# Mutating a minibinder against a DUF4279 protein

The target is a DUF4279 domain-containing protein from an unclassified Microbacterium, and the sequence may cover just one domain of it.

Target sequence: MTVREISALLGLEPTRSGDKGDLTPAGRAGRNLAPEYLRYPRAFWSLGAIDREPSAEDRTGFSALRELVEILAPVADALAVLREGGETIIWWSGDSDSTQGGFVLEADLITRLAALGCHVYGTAFLSEDADDADG

Starting binder sequence: MRDFVDNIEELRRLLAPTPGEIPPELQELIDEAPEGSSVQEELVAPPPEDGDPAVYFVTVQRDADGRVRVTARRIR

In silico complex, binder last:
């Protein structure tokens, strides 16, 4: 399935994409690597979460994740079609309010994520309270 | 090779074509990431002297303050 076909199926435009055979970043950089690292072996399609009014108030990234879930909820069946020939992954990241990377997934968010059927990969970055407090 | 990297300096070293070189592929992603959003890409860590390259799925996030965060997971 091509990037254009994925976009049409989802009704969404990607932030970054590449069709099978297109140069990867390593290929565009002219790296001396085997050809399998220089060109996409299958279509790559990604959509960055969009926060239309960015705010420092929610550094955890969960508001951006909730917006992405809202965008994807109407197309959950399309995501299932895509999984027949590929993988669908949701990536979340944001600041933890703790020095050890703590985070809270609220139950309603868990339920909505599960309905999409995607793997969720996530990173809670260590708190910068010490730097902010010192600064 | 690490399966998971979430430190920008460590990721720069991992992806550097030669020691001390800035990986232009990662810098391109960093420059591309808009505030309040993220960009993702598959990037290649060059082989060590006697090993194979590794492929990482890299996410670059820029928060509302313009701060850059990176996360990479090895996928091959």
């Amino acid at each position: 399935m091509t990037v254009r076909e994925i976009s049409a199926l989802l009704g969404l435009e990607p932030t970054r994409s590449g069709d099978k055979g297109d140069l990867t970043p390593a290929g565009r950089a002219g790296r001396n690597l085997a050809p399998e690292y220089l060109r996409y072996p299958r279509a790559f399609w990604s959509l960055g979460a969009i926060d239309r009014e960015p705010s420092a108030e929610d550094r955890t990234g969960f508001s951006a994740l909730r917006e992405l879930v809202e965008i994807l909820a109407p197309v959950a069946d399309a995501l299932a079609v895509l999984r027949e020939g590929g993988e669908t992954i949701i990536w979340w990241s944001g600041d933890s309010d703790s020095t050890q990377g703590g985070f809270v997934l609220e139950a309603d968010l868990i339920t909505r994520l599960a309905a999409l059927g995607c793997h969720v990969y996530g990173t809670a970055f260590l708190s910068e309270d010490a730097d902010d407090a010192d600064g | 090779m690490r399966d998971f990297v979430d430190n920008i300096e460590e990721l720069r070293r991992l992806l550097a074509p030669t020691p001390g070189e800035i990986p232009p592929e990662l810098q391109e992603l960093i420059d591309e990431a808009p505030e309040g959003s993220s960009v993702q890409e598959e990037l290649v860590a060059p082989p060590p002297e006697d090993g194979d390259p590794a492929v990482y799925f890299v996410t670059v996030q820029r928060d509302a303050d313009g701060r850059v965060r990176v996360t990479a997971r090895r996928i091959r």

All structures and changes in binding described here come from computation, and none has been checked by experiment.

## The second helix and the strands

What happens when the starting binder takes Glu25 to Val and Leu29 to Tyr in its second helix, plus Arg73 to Lys in its third strand?

The modelled interaction gets much weaker, so the starting design remains the incumbent, the best so far, on which each new mutant is built. In it, Glu25 forms a salt bridge with target Arg31, Leu29 rests against target Arg16, and Arg73 lies on target Trp91 and Tyr121. Valine cannot keep that salt bridge, but the mutant has no reliable placement that could show which mutation matters.

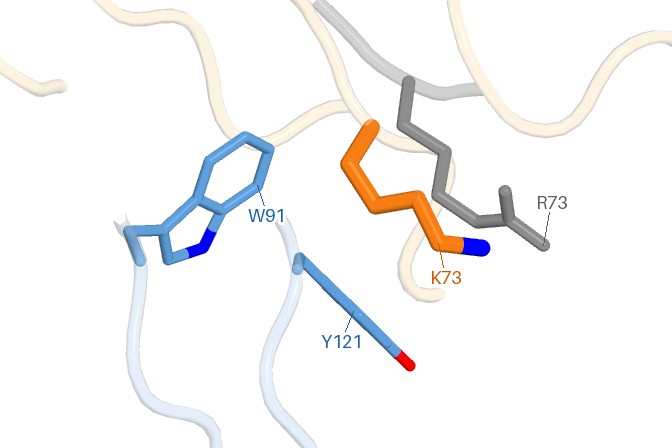
Arg73 to Lys beside target Trp91 and Tyr121, with the old side chain gray, the new one orange and the target's residues blue. Only one of the repeated predictions is pictured each time, with dashes for its possible hydrogen bonds; some don't hold up in repeat predictions, and the text doesn't count them.

How does the binder fare with Glu25 to Leu, Gln40 to Tyr in the first strand and Phe57 to Ile in the second?

Again the modelled interaction weakens greatly, and no dependable bound structure emerges. Binder Gln40 only grazes the target, whereas Phe57 nestles against target Phe44 and Trp91. Removing its aromatic ring could be costly, as could losing the charge at binder position 25.

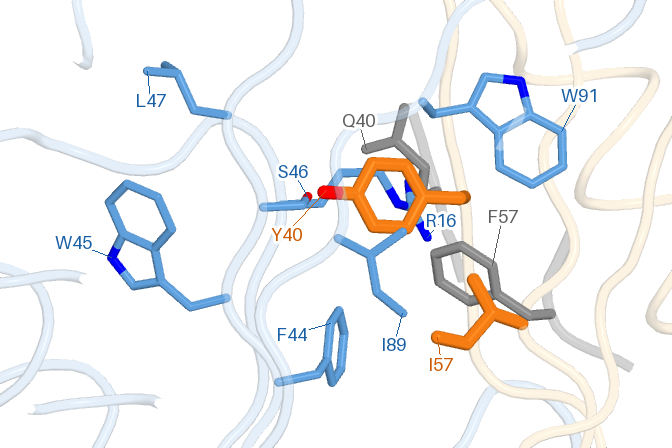
Gln40 to Tyr and Phe57 to Ile, with target Arg16, Phe44, Ser46 and Trp91.

What about Glu41 to Val in the first strand, with Pro53 to Leu in a loop?

This mutant has a far weaker modelled interaction and an uncertain position. Binder Glu41 makes a salt bridge with target Arg16 and a hydrogen bond with target Tyr40, neither of which valine's side chain can supply. Binder Pro53, which sits against target Tyr37, may also contribute.

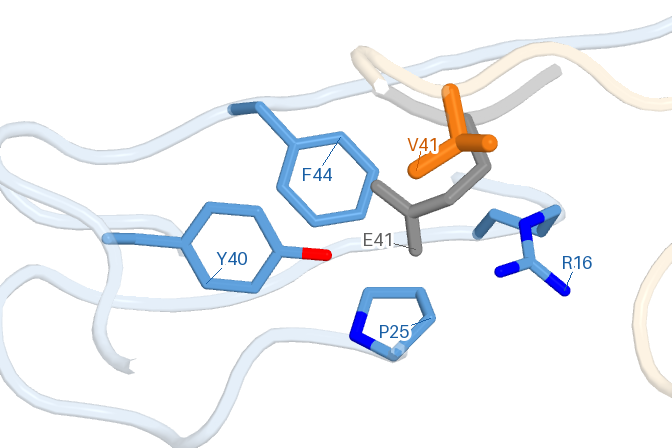
Glu41 to Val among target Arg16, Pro25, Tyr40 and Phe44.

What follows from Gly36 to Arg and Glu41 to Tyr, both in the first strand?

The modelled interaction gets weaker, and the mutant cannot be placed with confidence. Tyrosine can form hydrogen bonds but has no negative charge to offer target Arg16. Binder Gly36 makes a backbone hydrogen bond with target Asp51, which a long side chain might disturb.

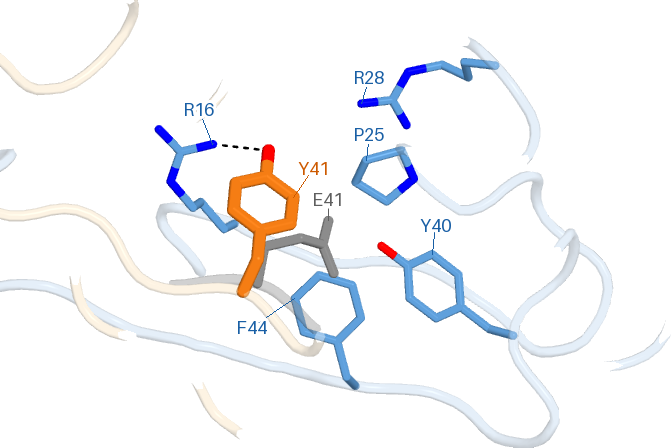
Glu41 to Tyr near target Arg16, Pro25, Arg28 and Tyr40.

## The third strand, helix and loops

Where do Asp65 to Asn in a loop, and Thr71 to Ile and Arg73 to Lys in the third strand, leave the binder?

The modelled interaction is about unchanged, and the incumbent stays. Binder position 65 hardly meets the target either way. Ile71 adds target Ser93 and Phe125 to threonine's contacts with Trp91 and Thr123, while Lys73 keeps target Trp91 but loses Tyr121. Gains and losses may cancel. Since Lys73 is tolerated here, the helix mutations become the likelier cause of the first mutant's decline.

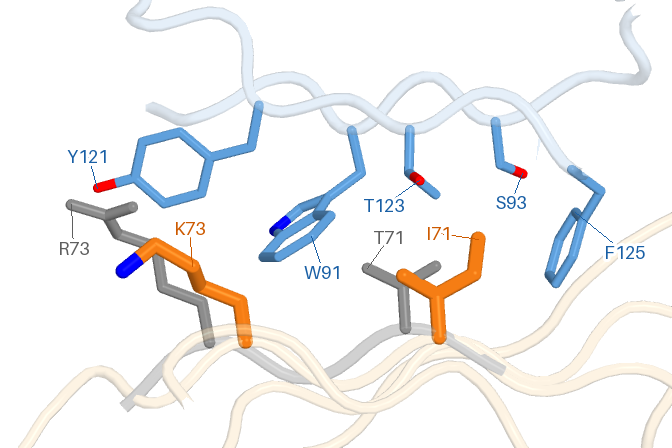
Thr71 to Ile and Arg73 to Lys, with target Trp91, Ser93, Tyr121, Thr123 and Phe125.

What is the effect of Glu25 to Gly in the helix and Arg67 to Ile in the third strand?

A weaker modelled interaction results. Binder Gly25 loses the salt bridge to target Arg31 and only brushes target Pro25, while binder Arg67 has little contact to lose. Valine, leucine and glycine at position 25 all accompany declines, suggesting that the acid is useful, though it is never changed alone.

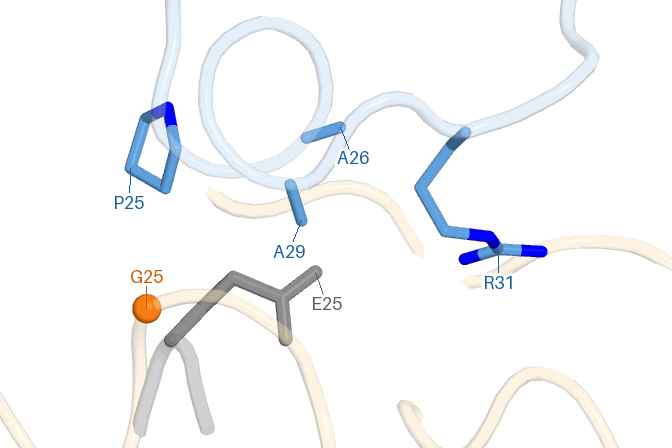
Glu25 to Gly beside target Pro25, Ala26, Ala29 and Arg31.

How does the helix respond to Glu28 to Lys and Glu32 to Lys?

The modelled interaction becomes much weaker, with no trustworthy docking. These binder glutamates pair with target Arg28 and Arg16, respectively. Lysines would put positive charge opposite positive charge, probably turning attraction into repulsion.

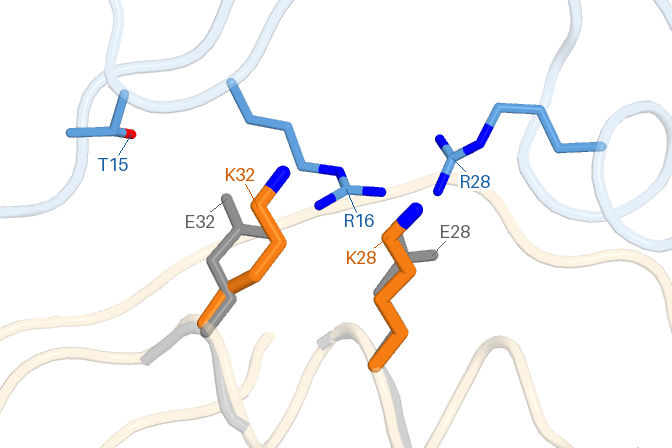
Glu28 to Lys and Glu32 to Lys, overlaid on the incumbent's pose, with target Thr15, Arg16 and Arg28.

What do Pro17 to Lys in a loop and Gly36 to Asp in the first strand bring?

They weaken the modelled interaction. Binder Pro17 rests against target Arg31, which the like-charged lysine scarcely reaches. Binder Asp36 loses glycine's backbone hydrogen bond to target Asp51 and only skims target Arg52 and Pro54. Either mutation could be responsible.

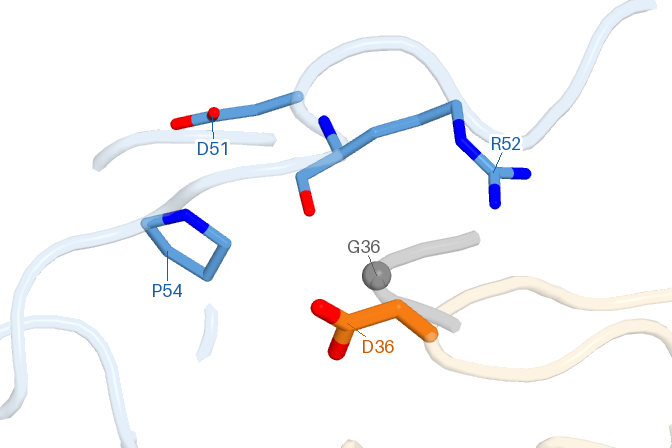
Gly36 to Asp near target Asp51, Arg52 and Pro54.

## The first strand and the start of the second helix

What comes of Pro23 to Asn in a loop, together with Glu41 to Asp?

The modelled interaction gets stronger, and this mutant becomes the incumbent. Binder Asp41 keeps the salt bridge to target Arg16 and the hydrogen bond to target Tyr40, and adds contact with target Phe44. Binder position 23 stays marginal, so the shorter acid is the likelier source of the gain. Unlike valine and tyrosine, it preserves the charge. The binder's Glu28 salt bridge and Gly36 hydrogen bond disappear here, so neither seems indispensable.

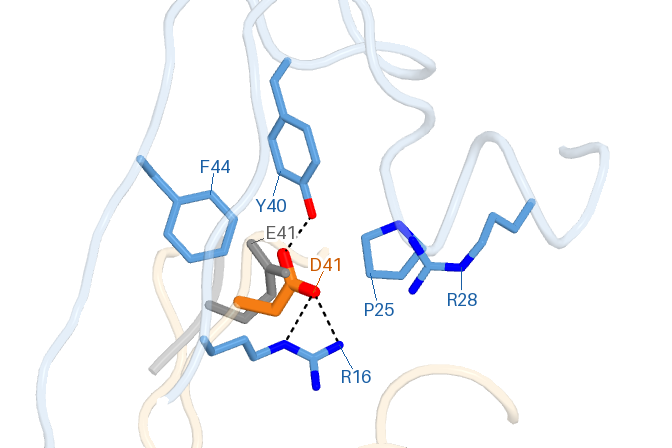
Glu41 to Asp among target Arg16, Pro25, Arg28, Tyr40 and Phe44.

How do Pro24 to Glu in the helix and Gln40 to Ile in the first strand compare with this incumbent?

They strengthen the modelled interaction and are both carried forward. Binder position 24 only grazes target Arg31, before and after. Binder Ile40 keeps the backbone hydrogen bond that Gln40 has by now with target Arg16, but gives up one to target Ser46. Elsewhere, binder Asp6 gains contact with target Phe125. These changes do not clearly explain the gain, although isoleucine generally suits a strand.

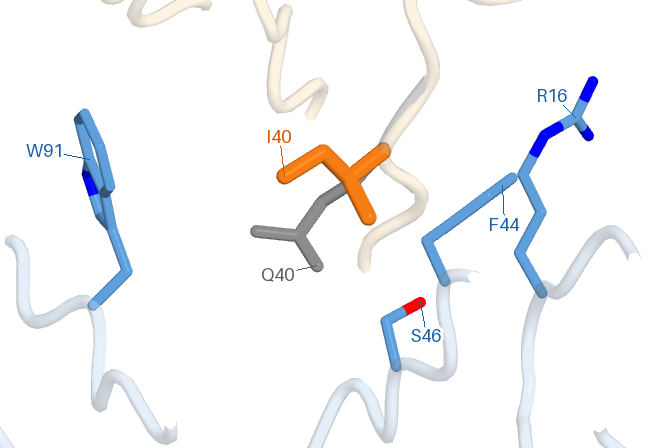
Gln40 to Ile with target Arg16, Phe44, Ser46 and Trp91.

## Across the binder's sheet

What happens with Thr59 to Leu and Gln61 to Arg in the second strand?

The modelled interaction grows stronger, making this the new incumbent. Binder Leu59 settles against target Trp91, which threonine hardly reaches in the previous incumbent. Binder Arg61 trades glutamine's hydrogen bond to target Asp51 for hydrogen bonds to target Ser93 and a salt bridge with target Asp95. Both the nonpolar contact and the charge pairing plausibly help, but their shares are unknown.

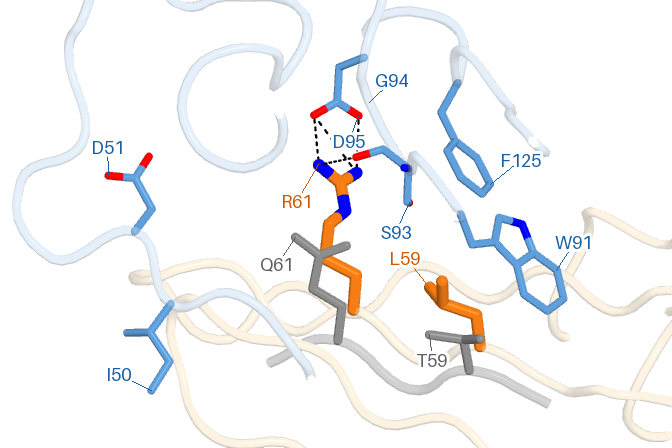
Thr59 to Leu and Gln61 to Arg, with target Asp51, Trp91, Ser93, Gly94 and Asp95.

And if the binder then takes Arg61 to Tyr and Thr71 to Ile?

Its modelled interaction is far weaker, and its position on the target is unresolved. Tyrosine cannot replace arginine's salt bridge to target Asp95. Binder Thr71 touches target Trp91, and isoleucine is tolerated there in an earlier design, so suspicion falls mainly on Tyr61.

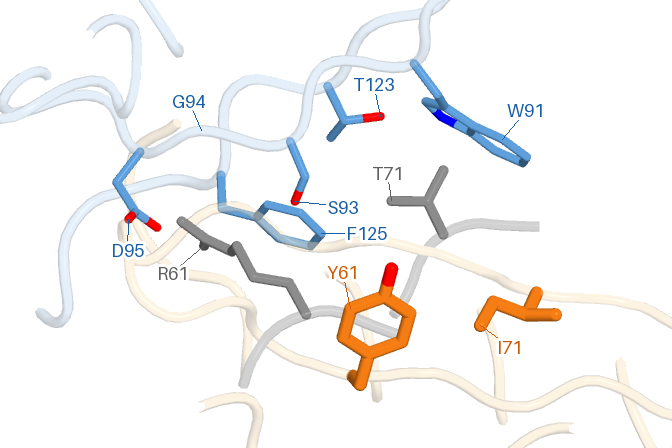
Arg61 to Tyr and Thr71 to Ile, overlaid on the incumbent's pose, with target Trp91, Ser93, Asp95 and Phe125.

What do Glu42 to Val and Val44 to Met do in the first strand?

They make the modelled interaction much weaker, leaving no convincing complex. Binder Glu42 lies against target Thr24 and Tyr40, and binder Val44 fits among target Ala26, Leu33 and Tyr37. The longer methionine may crowd that patch, or valine at 42 may be too short to keep glutamate's contacts.

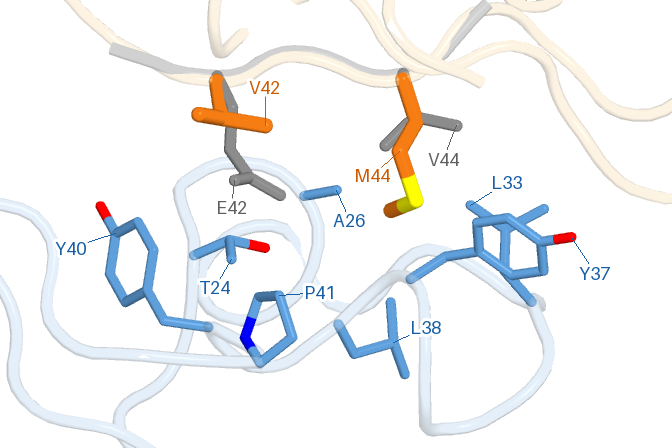
Glu42 to Val and Val44 to Met, overlaid on the incumbent's pose, with target Thr24, Ala26, Leu33, Tyr37 and Tyr40.

How does a mutant with Glu24 to Tyr in the helix and Leu59 to Lys in the second strand perform?

The modelled interaction weakens sharply, and no reliable arrangement is found. Binder Glu24 has only a glancing contact with target Arg31, which makes Lys59 the likelier cause. It would bring a charge to the spot where leucine covers target Trp91.

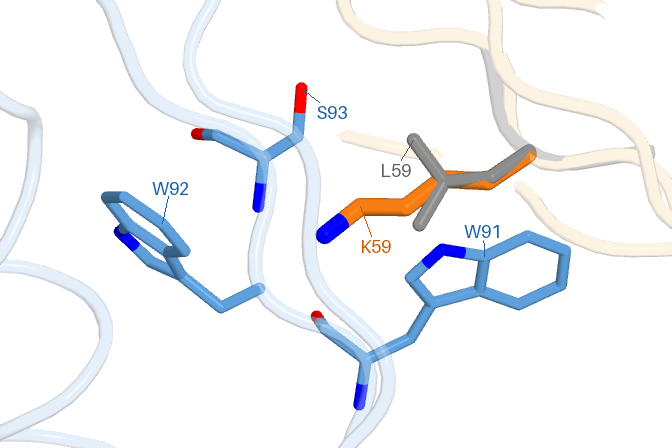
Leu59 to Lys, overlaid on the incumbent's pose, beside target Trp91, Trp92 and Ser93.

What is the result of Arg61 to Gln, with Arg69 to Met in the third strand?

The modelled interaction gets weaker. Both binder arginines form salt bridges with target Asp95, and both bridges vanish. Gln61 retains a hydrogen bond to target Ser93 and Met69 still touches target Phe125, which suggests that these neutral contacts cannot make up for the charge.

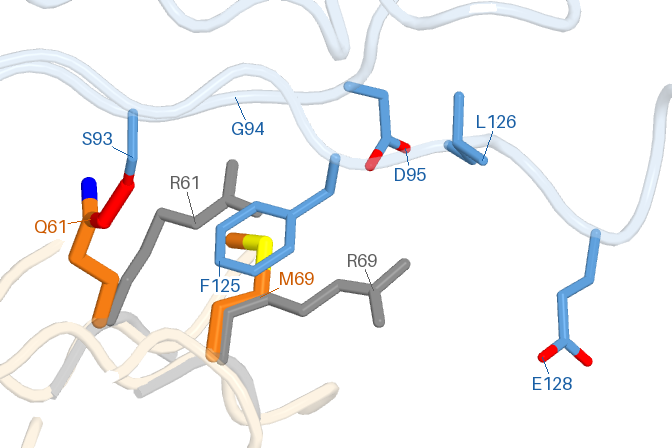
Arg61 to Gln and Arg69 to Met, with target Ser93, Gly94, Asp95 and Phe125.

## The helix, the sheet and the amino terminus

What follows from Leu29 to Ala and Glu32 to Asp in the helix, plus Arg61 to Glu?

A much weaker modelled interaction follows. Both shortened helix residues lose hold of target Arg16, so swapping glutamate for aspartate, which keeps the salt bridge at binder position 41, does not keep it here. Binder Glu61 still bonds to target Ser93 but cannot pair with the like-charged target Asp95. All these losses may contribute.

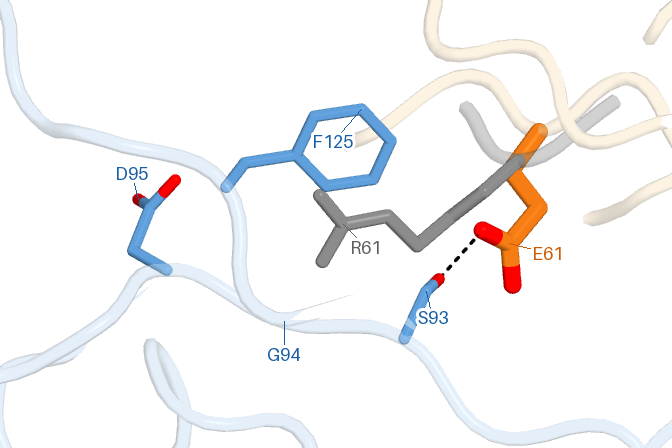
Arg61 to Glu near target Ser93, Gly94, Asp95 and Phe125.

How do Leu29 to Gly and Arg67 to Gly affect the binder?

The modelled interaction is again much weaker. Binder position 29 loses contact with target Arg16, and binder Glu32 loses its salt bridge too. Position 67 has no lasting target contact in either form, which points toward Leu29, although glycine could also loosen the helix or the strand.

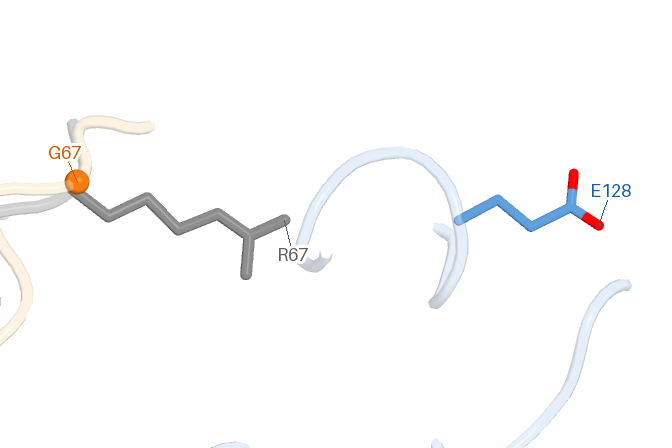
Arg67 to Gly with target Glu128.

What about Met1 to Gly and Arg2 to Pro at the amino terminus, with Thr71 to Ser?

The modelled interaction strengthens, and this mutant takes over as incumbent. The binder's first two residues make no steady contact with the target before or after, and Ser71 touches target Trp91 as threonine does. The contacts do not account for the gain.

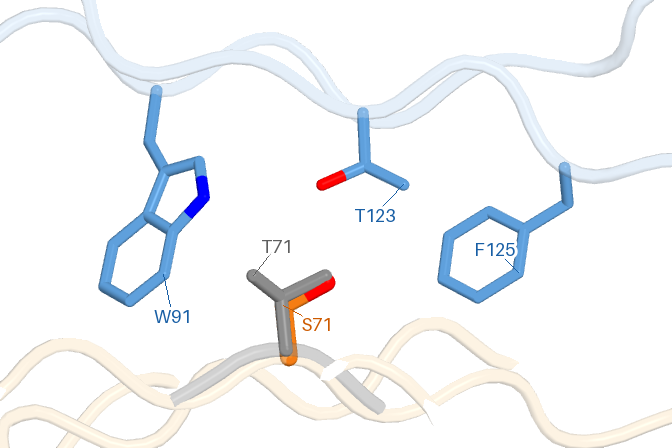
Thr71 to Ser beside target Trp91, Thr123 and Phe125.

What happens with Val44 to Leu in the first strand and Leu59 to Arg in the second?

The modelled interaction gets far weaker, and the incumbent stands. The binder docks differently, with Leu44 keeping target Tyr37 and gaining Glu36 but losing Ala26 and Leu33. Binder Arg59 leaves target Trp91 for a salt bridge with target Asp51 and hydrogen bonds to target Ser93 and Gly94. Attractive as these bonds look, they belong to another pose and apparently do not repay the lost nonpolar contacts.

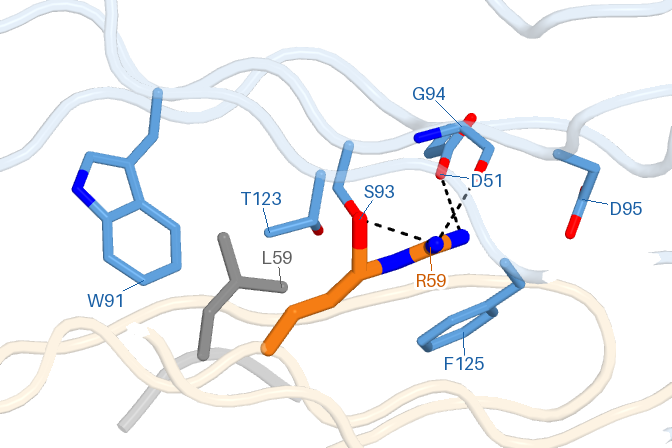
Leu59 to Arg with target Asp51, Trp91, Ser93, Gly94 and Phe125.

## The whole interface

The last incumbent is the best design overall, with a confidently predicted interface and a much stronger modelled interaction than the starting binder. It carries Met1 to Gly, Arg2 to Pro, Pro23 to Asn, Pro24 to Glu, Gln40 to Ile, Glu41 to Asp, Thr59 to Leu, Gln61 to Arg and Thr71 to Ser.

Final binder sequence: GPDFVDNIEELRRLLAPTPGEINEELQELIDEAPEGSSVIDELVAPPPEDGDPAVYFVLVRRDADGRVRVSARRIR

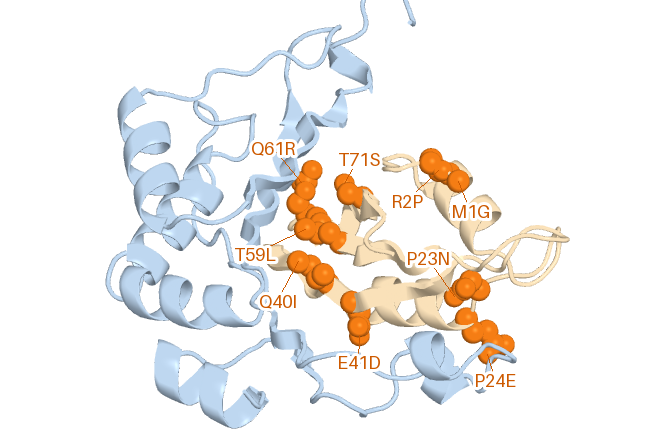
The final complex, with the target pale blue, the binder pale orange and the side chains that differ from the start as orange spheres.

Because the mutations come in groups, preferences at single positions are inferences. Around the target's Arg16 and Arg31, the predictions favor acids: glutamates at binder positions 25 and 32 and aspartate at 41, with Leu29 resting against target Arg16. Around target Ser93 and Asp95, they favor the opposite charge, supplied by binder Arg61 and Arg69.

The target's aromatic residues call mainly for nonpolar partners. Binder Ile40 and Phe57 meet target Phe44 and Trp91, binder Leu59 covers that same tryptophan, and a compact valine at binder position 44 fits against target Ala26, Leu33 and Tyr37. The third strand seems more forgiving at positions 71 and 73.

The predictions argue against removing or reversing the paired charges, replacing binder Leu29 with a tiny or aromatic residue, enlarging binder Val44, or putting a positive charge at binder position 59. They favor keeping the charge pairs and nonpolar contacts together in one pose, even over new polar bonds gained by shifting it.